Q: A glutamine sits midway along a helix of the target, with charged residues and a leucine around it. The target is an EAL domain of the class I c-di-GMP phosphodiesterase family from Terrabacteria, possibly an inactive variant.

Target sequence: MSEFLNTAENISVYGFAASDLNKALQNNEFALHYQPQVSAKTGAMVGFEALIRWNHPMFGLIAPGDFIPLAEESGFILQMGDWVVKTACEQIKQWHLRFGKGLKVAVNLSIKQFSDQLLVENIKNALENTGLDPHYLELELTESVTGNMELIMNTVKKLKALGVGISIDDFGRGYSSLYFLKELEIDKLKLDRSFIIDIHKKKDQTIVQSMLLMAKGLKLEVVAEGIETKEQMEIFAKECDYLQGFYICKPLPKREIEKLLRKRVRAS

Starting nanobody: QVQLQESGGGLVQAGGSLRLSCAASGSILSINGITWYRQAPGKQREWVATMLGNGFTDYASSVEGRFTLSRDNAKNTVYLQMNSLKPEDTAVYYCNLEKDGHNYWGQGTQVTVSS

A model of the two together, with the target as the first chain:
């Protein structure tokens, strides 16, 4: 009985409740880390993925895998998601003022946020309140199954009307990958990490080439994420538009990113 | 189109305080942001602090906790309150305003901190 009730994939290491997440937001314990994306052709930084972190006063830095599921189950993801979008827009706009325009920021959207009738308006307000041109904001969706494709399609259409970019993350993992391409107005695909890891296998090479041909035909840009080795980088730089991964740069707090941005401005 | 005038600089002893003002010729309600920079003799200009139009503020680590941005919308003025001043804060301080995709600069105001 107890082993079958051990919901291991659902157990938080820390035992957090939803009230802990609300306190964390009120106490400014959340922060964003930023992971650079680079042009595959030039190597130049083109933007960042914003990744939430929890600076817990007792446990230190907590990764999203240990609290995002709780946020989704409890519905707190709506408040957290609004905070992430607002914070990312403020941060990238501040960097535009200091270091010049040109860099984009990508923010992950949970599928649970699509049930929020205020989602589109809150994103519009984040853009307007910061003065950020919408084309510098990209929203990343996973193809995880939710079951309500009509709601997703209508919401994506409204988001595109704001001028933001839309990308599909972890592309190639789910049954509905082709259906997403058929029905959604998207700009970019992010290849699932498993294809990056397994690129030396002939089956995976064939599948990746087919996905790249399809993306080209649909005029979609492609990101290879999870690049961990020089060999992966060299292979995917020939095939994709953008690269991301620890071999290039791990996610960093804002002050470490600012060191990179100062170095970039001086080199130019 | 927009003109900026910095004021409030001067000579002050270490540990003292100054408040710099950046007065704009038009409304600051619709700006993208105001940024303070400083430049010491023989050094590159460095970022000090930024206030976005929505009130978001951020500070260089060398001044965080000592310097505070504020604004008076009725006077179209942004302030930089500088407390616990150090000789290393000696520089010409410049205000930059971004509005409608354009950047406007003031002439600068000298701050000198004696030990």
């Amino acid at each position: 009985m107890s082993e079958f009730l051990n919901t291991a994939e659902n157990i938080s290491v820390y035992g957090f409740a939803a009230s802990d997440l609300n306190k964390a937001l009120q106490n400014n314990e959340f922060a964003l880390h930023y992971q650079p994306q680079v042009s595959a052709k030039t190597g130049a930084m083109v933007g960042f993925e914003a990744l939430i972190r929890w600076n817990h006063p007792m446990f230190g830095l907590i990764a999203p895998g240990d609290f995002i599921p709780l946020a989704e189950e409890s519905g707190f993801i709506l408040q957290m998601g609004d905070w992430v979008v607002k914070t990312a827009c403020e941060q990238i706009k501040q960097w535009h003022l200091r270091f010049g325009k040109g860099l984009k920021v990508a923010v992950n959207l949970s599928i649970k946020q699509f049930s929020d009738q205020l989602l589109v308006e809150n994103i519009k307000n984040a853009l307007e309140n910061t003065g950020l041109d919408p084309h510098y904001l990209e929203l990343e969706l996973t193809e995880s199954v939710t079951g309500n494709m009509e709601l997703i399609m209508n919401t994506v259409k409204k988001l595109k009307a704001l001028g933001v970019g839309i990308s599909i993350d972890d592309f190639g993992r789910g049954y509905s990958s082709l259906y997403f391409l058929k029905e959604l107005e998207i700009d970019k695909l992010k290849l699932d990490r498993s294809f990056i890891i397994d690129i030396h296998k002939k089956k995976d090479q064939t599948i990746v080439q087919s996905m790249l041909l399809m993306a080209k035909g649909l005029k979609l840009e492609v990101v290879a994420e999870g690049i961990e080795t020089k060999e992966q980088m060299e292979i995917f730089a020939k095939e994709c538009d953008y690269l991301q991964g620890f071999y290039i740069c791990k996610p960093l707090p804002k002050r470490e990113i600012e060191k990179l941005l100062r170095k970039r401005v001086r080199a130019s | 189109q927009v003109q900026l005038q910095e004021s409030g600089g001067g000579l002050v002893q270490a540990g003292g305080s100054l408040r710099l003002s950046c007065a704009a010729s038009g409304s600051i309600l619709s700006i993208n942001g105001i940024t303070w920079y400083r430049q010491a003799p023989g050094k590159q200009r460095e970022w000090v602090a930024t206030m976005l139009g929505n009130g978001f503020t951020d500070y260089a680590s060398s001044v965080e906790g000592r310097f505070t941005l504020s604004r008076d919308n009725a006077k179209n003025t942004v302030y930089l309150q500088m407390n616990s001043l150090k000789p290393e804060d000696t520089a010409v301080y410049y205000c930059n305003l971004e509005k409608d995709g354009h950047n406007y600069w003031g002439q600068g105001t000298q701050v000198t901190v004696s030990s």

How do the two meet?

A: All structures and binding effects here are computational predictions, with no experiments behind them. Numbering is sequential along each chain. The glutamine is the target's Gln94, and the nanobody covers its helix from Glu90 to Arg98, mostly with CDR2. It also reaches the target's Asn129, Lys101, and the Lys254 and Arg255 of another helix. Each step mutates the nanobody and is compared with the baseline, the best design so far.

Q: Does D58T make the nanobody bind better?

A: No, it is predicted to bind far worse. Asp58 in CDR2 forms salt bridges with the target's Lys254 and Arg255, while threonine leaves no reliable bound arrangement. Removing the charge probably costs more than it saves in repulsion from the target's nearby Glu258.

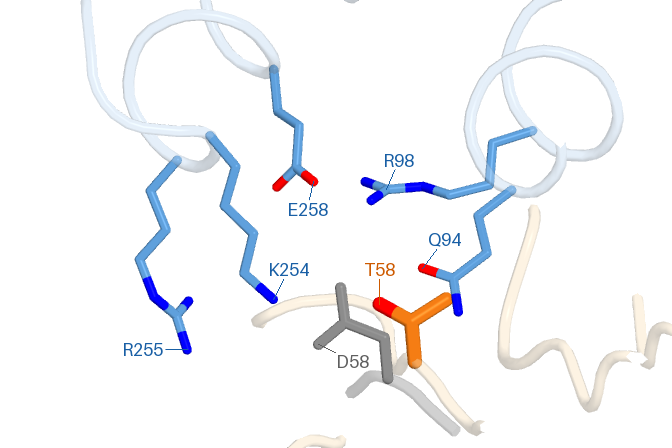
D58T near the target's Lys254, Arg255 and Glu258, with the old side chain gray, the new one orange and target residues blue. Only one of the repeated predictions is pictured each time, with dashes for its possible hydrogen bonds; the description keeps to bonds found in a majority of the models.

Q: True or false: T50R strengthens binding.

A: False; predicted binding gets much weaker. Thr50 in CDR2 rests against the target's Gln94, and with arginine the complex becomes uncertain. A long, positive side chain is probably hard to fit so near the helix and its Arg98.

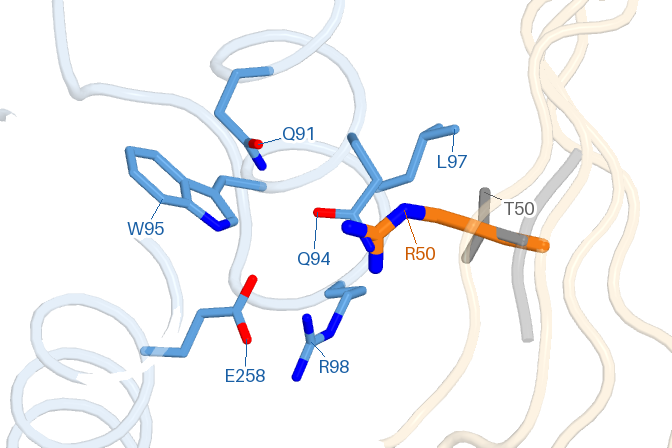
T50R, overlaid on the earlier pose, with the target's Gln94, Leu97 and Arg98.

Q: What does L52V do to binding?

A: Improvement, and the predicted gain is large. Leu52 in CDR2 lies against the target's Glu90 and Lys93, whereas Val52 nestles among Lys93, Gln94 and Thr130. The nanobody's Thr50 also reaches the target's Leu97, suggesting that the shorter side chain lets the loop sit closer. The gain comes even though the nanobody's Asn54 loses its contacts and its Glu98 loses a salt bridge to Lys101. L52V joins the baseline.

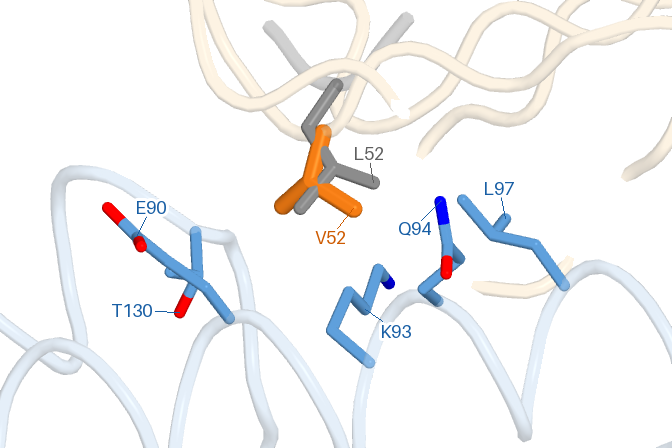
L52V among the target's Glu90, Lys93, Gln94 and Thr130.

Q: Is binding impaired by N54S?

A: Not at all; the prediction is that it's enhanced. In this baseline, Asn54 of CDR2 has no lasting contact with the target. Ser54 hydrogen bonds to the target's Glu90, packs against it and Asn129, and forms a backbone-to-backbone hydrogen bond with Asn129. A small polar side chain seems to suit this spot. N54S is carried forward alongside L52V.

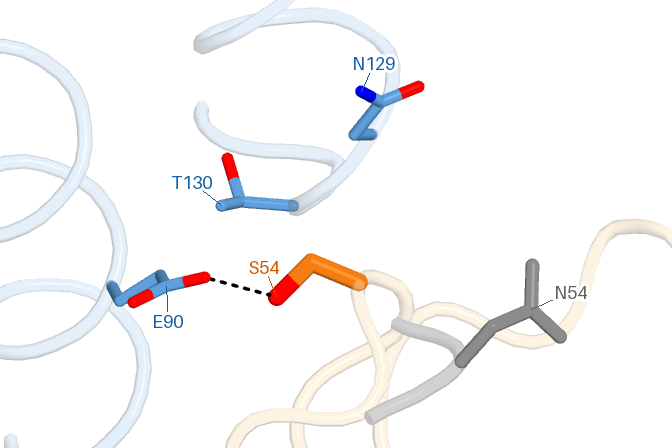
N54S by the target's Glu90 and Asn129, with the old binder overlaid on the new pose.

Q: Does E98D give better binding?

A: No, it is expected to bind worse. Glu98 in CDR3 forms a salt bridge with the target's Lys93 and leans on Leu97. Aspartate keeps the Leu97 contact but loses the bridge, presumably because it is one carbon shorter. The nanobody's Asp58 gains a hydrogen bond to Gln94, but its Thr50 and Asn32 lose contacts. Glu98 stays.

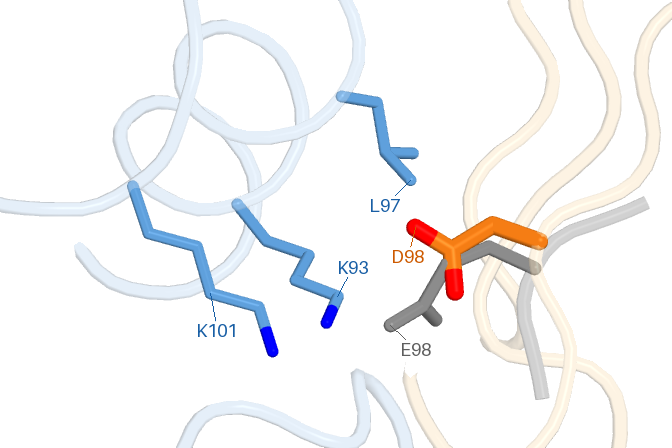
E98D with the target's Lys93, Leu97 and Lys101.

Q: True or false: T50I strengthens binding.

A: False; modelled binding weakens sharply. Thr50 touches the target's Gln94 and Leu97, and its backbone hydrogen bonds to Gln94. Isoleucine extends the packing to Arg98 but loses that bond, and the nanobody's Phe56 loses its own packing and backbone bond with Gln94. The extra bulk may disturb how CDR2 meets the glutamine, which would fit the arginine result too.

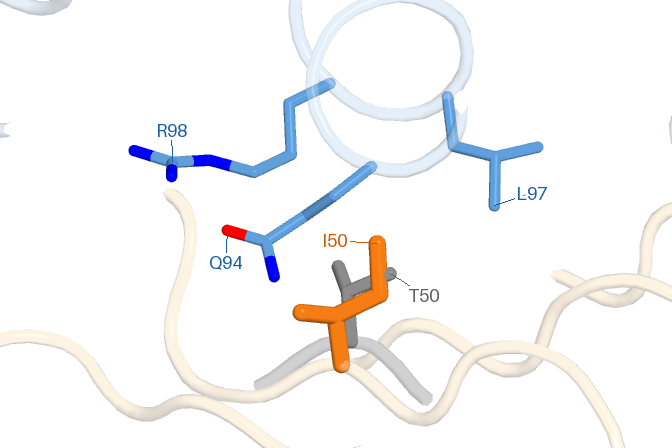
T50I against the target's Gln94, Leu97 and Arg98.

Q: How would you sum up the effect of G101P?

A: A steep predicted decline. Gly101 in CDR3 only grazes the target's Lys101, and proline makes no persistent contact. The nanobody gains salt bridges from Glu64 to Arg255 and from Asp100 to Lys101, while its Asn32 leaves the target's Gly131. These changes hardly explain so large a drop; proline may restrict a backbone shape that glycine allows.

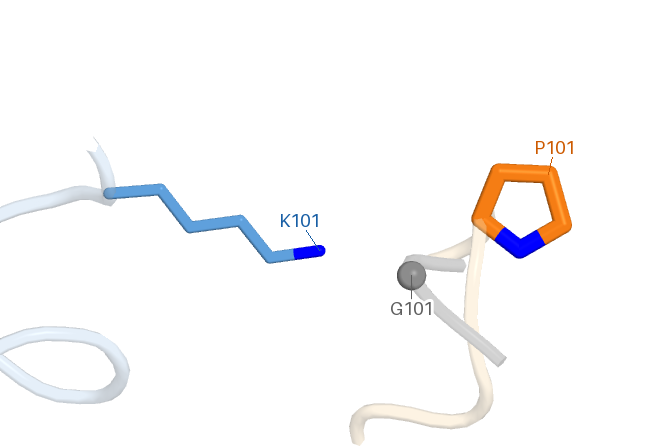
G101P near the target's Lys101.

Q: Does V52A impair binding?

A: Yes, severely, according to the prediction. Val52 fills the space among the target's Lys93, Gln94 and Thr130, and with alanine no convincing complex emerges. A lone methyl group is probably too small to preserve that packing.

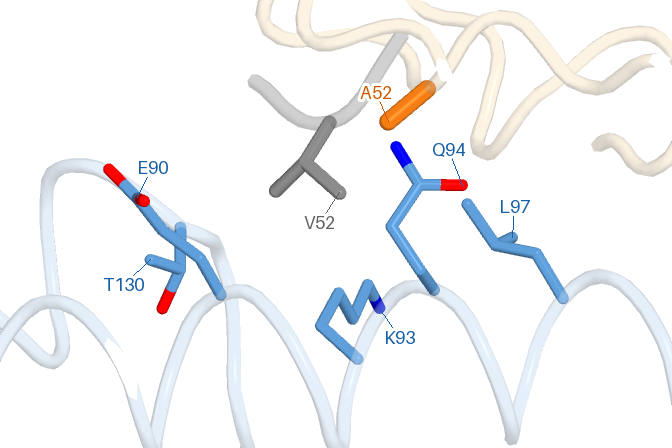
V52A with the target's Lys93, Gln94 and Thr130.

Q: Does the nanobody bind better with S54I?

A: No, predicted binding is far worse. Ser54's hydrogen bonds to the target's Glu90 and Asn129 disappear, and isoleucine finds no stable contact in their place. The framework's Tyr37 gains a hydrogen bond to the backbone of the target's Leu97, hinting that the nanobody shifts. A bulky, nonpolar group seems ill suited to this polar spot.

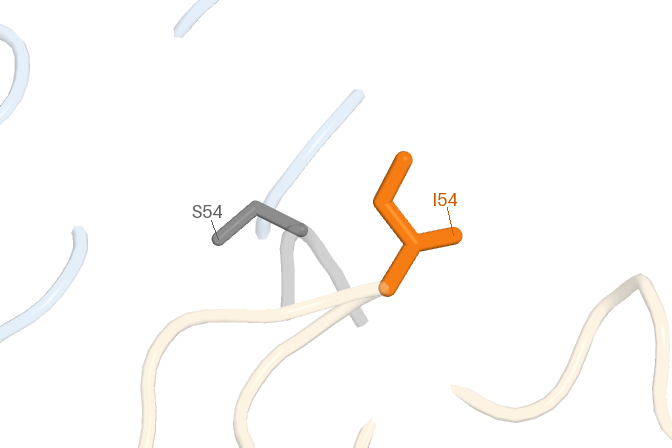
S54I, with the old binder overlaid on the new pose and no target residue close enough to draw.

Q: True or false: V52P strengthens binding.

A: False; it is computed to be much weaker. Valine's packing with the target's Lys93, Gln94 and Thr130 gives way to an unresolved binding mode. Proline is similar in size, but its ring constrains the backbone and removes an amide hydrogen, which may distort CDR2.

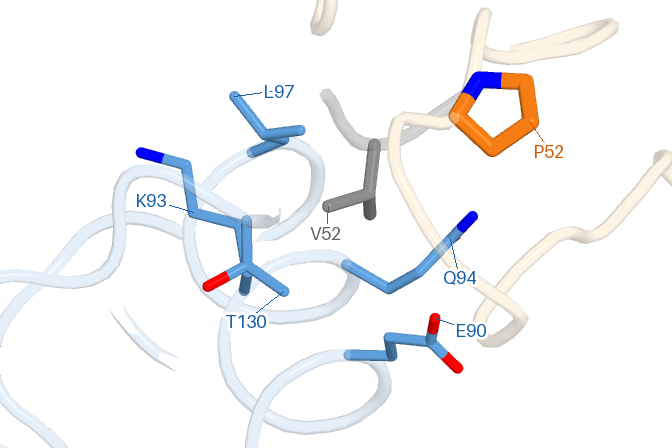
V52P, overlaid on the earlier pose, with the target's Lys93, Gln94 and Thr130.

Q: What is the binding consequence of G53M, in brief?

A: Decline, a large one in the model. Gly53 in CDR2 just brushes the target's Asn129 and Thr130. Methionine packs on both and on Gly131, and the nanobody's Ser54 reaches Thr130, though its Asn32 loses Gly131. The added contacts don't explain the result. Perhaps the turn needs glycine's flexibility, or methionine crowds out Asn32.

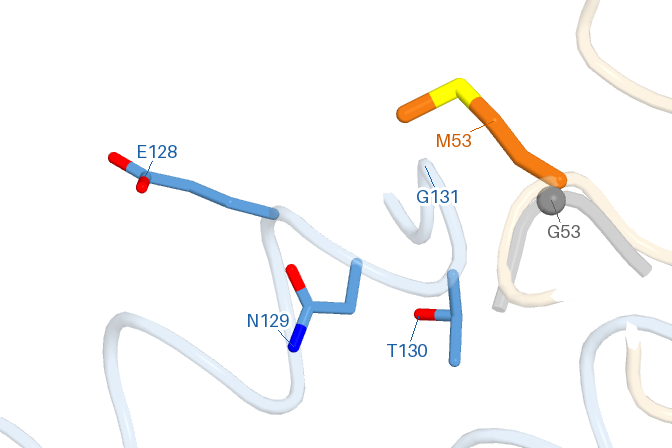
G53M beside the target's Asn129, Thr130 and Gly131.

Q: Is binding impaired by V52E?

A: Yes, it is predicted to be badly impaired. Pairing glutamate with the target's Lys93 looks plausible, yet the variant finds no dependable placement. It likely buries a charge where valine supplies nonpolar packing, and close to the target's negative Glu90.

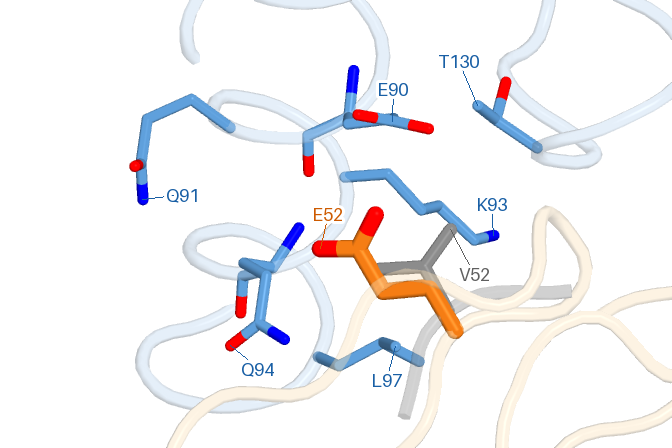
V52E, overlaid on the earlier pose, with the target's Glu90, Lys93 and Gln94.

Q: Does G33D improve binding?

A: No, the expected binding is much worse. Gly33 in CDR1 lightly touches the target's Leu97, and aspartate leaves the bound position in doubt. There may be little room for a side chain, and a carboxylate is a poor partner for leucine.

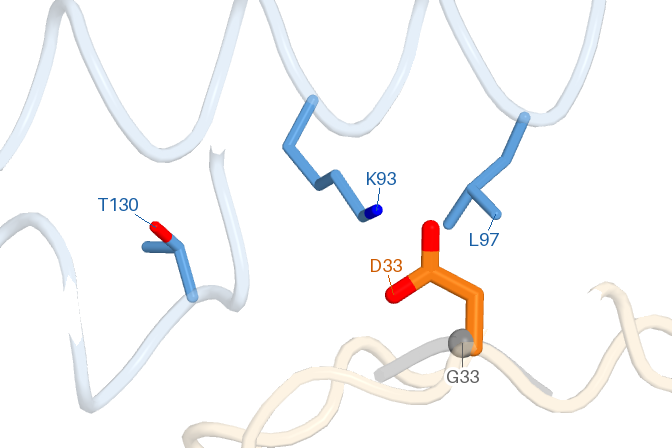
G33D, overlaid on the earlier pose, with the target's Lys93, Leu97 and Thr130.

Q: True or false: F56Y strengthens binding.

A: True, predicted binding improves. Phe56 in CDR2 lies on the target's Glu90 and Gln94. Tyrosine keeps that packing, extends it to Gln91, and hydrogen bonds to Gln91 and Lys254, though the backbone bond to Gln94 drops out. The added hydroxyl appears to use polar partners at the ring's edge, linking two target helices. F56Y enters the baseline with L52V and N54S.

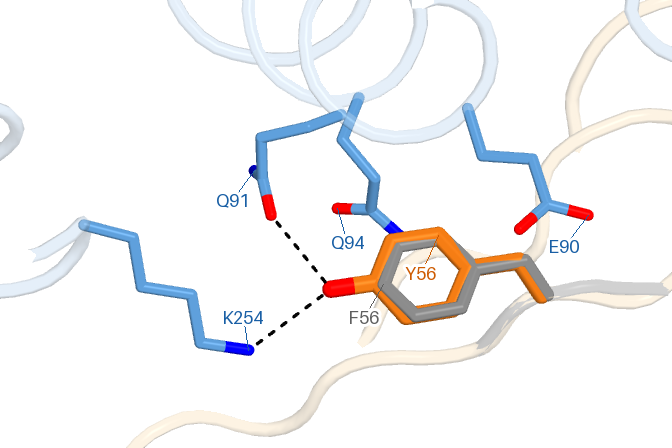
F56Y with the target's Glu90, Gln91, Gln94 and Lys254.

Q: What happens to binding with N32D?

A: Decline, predicted to be large. Asn32 in CDR1 rests on the target's Gly131, whereas aspartate turns to Lys93 and forms a salt bridge. The nanobody's Glu98 gives up Lys93 for Lys101, and its Ser54 loses packing with Glu90, although its Tyr59 gains a backbone bond to Arg255. The new bridge seems to displace an existing one at the expense of the overall fit.

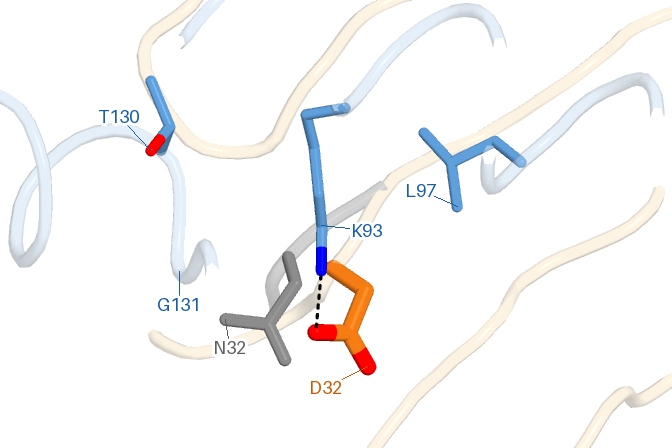
N32D with the target's Lys93, Thr130 and Gly131.

Q: Does S54A impair binding?

A: Yes, the model has it impaired. Without serine's hydroxyl, the hydrogen bond to the target's Glu90 goes, as does the backbone bond with Asn129, which alanine scarcely reaches. The nanobody's Thr50 and Tyr56 also lose contacts with Gln94, while its Tyr59 gains a backbone bond to Arg255. Small size alone is apparently not enough here.

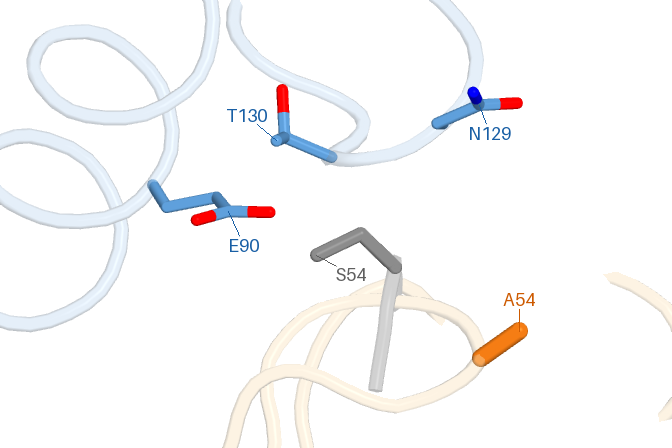
S54A near the target's Glu90, Asn129 and Thr130.

Q: Does V52F make the nanobody bind better?

A: No, it is predicted to bind far worse. With phenylalanine, no trustworthy complex forms. The ring probably overfills the space valine occupies among the target's Lys93, Gln94 and Thr130, consistent with leucine also faring worse than valine.

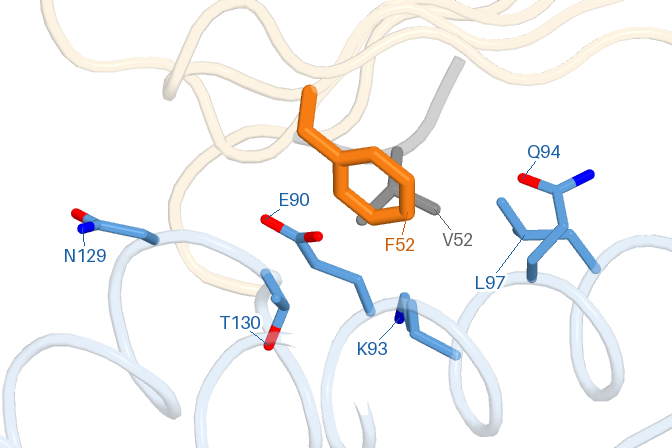
V52F with the target's Lys93, Gln94, Asn129 and Thr130.

Q: Which design comes out best overall?

A: The one carrying L52V+N54S+F56Y, all in CDR2. It is predicted to bind far better than the starting nanobody, and its interface is modelled with confidence.

Final sequence: QVQLQESGGGLVQAGGSLRLSCAASGSILSINGITWYRQAPGKQREWVATMVGSGYTDYASSVEGRFTLSRDNAKNTVYLQMNSLKPEDTAVYYCNLEKDGHNYWGQGTQVTVSS

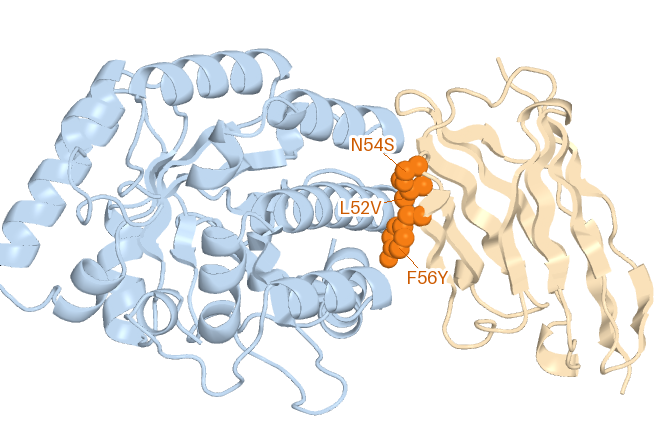
The whole final complex, with the target pale blue, the nanobody pale orange and the side chains that differ from the start as orange spheres.

Q: What does this target want from a binder?

A: The predictions favor a closely fitted CDR2 around the target's Gln94. On the nanobody, that means compact Thr50 against the helix and a small, branched, nonpolar Val52 among Lys93, Gln94 and Thr130. Ser54 supplies a short hydrogen-bonding side chain for Glu90, and Tyr56 a ring whose hydroxyl can reach Gln91 and Lys254.

They also favor well-placed negative charges on the nanobody: Asp58 for the target's Lys254 and Arg255, and Glu98, with its full reach, for Lys93. The nanobody's Trp47 packs on the target's Arg98 and its Asn32 on Gly131, although Trp47 is never varied.

The predictions argue against extra bulk at nanobody position 50, nonpolar residues at 54, and anything larger, smaller, charged or backbone-constraining in place of Val52. They also disfavor a competing acid at 32 and the tested replacements of Gly33, Gly53 and Gly101. New contacts seem to help only when the fit around the target's central helix is preserved.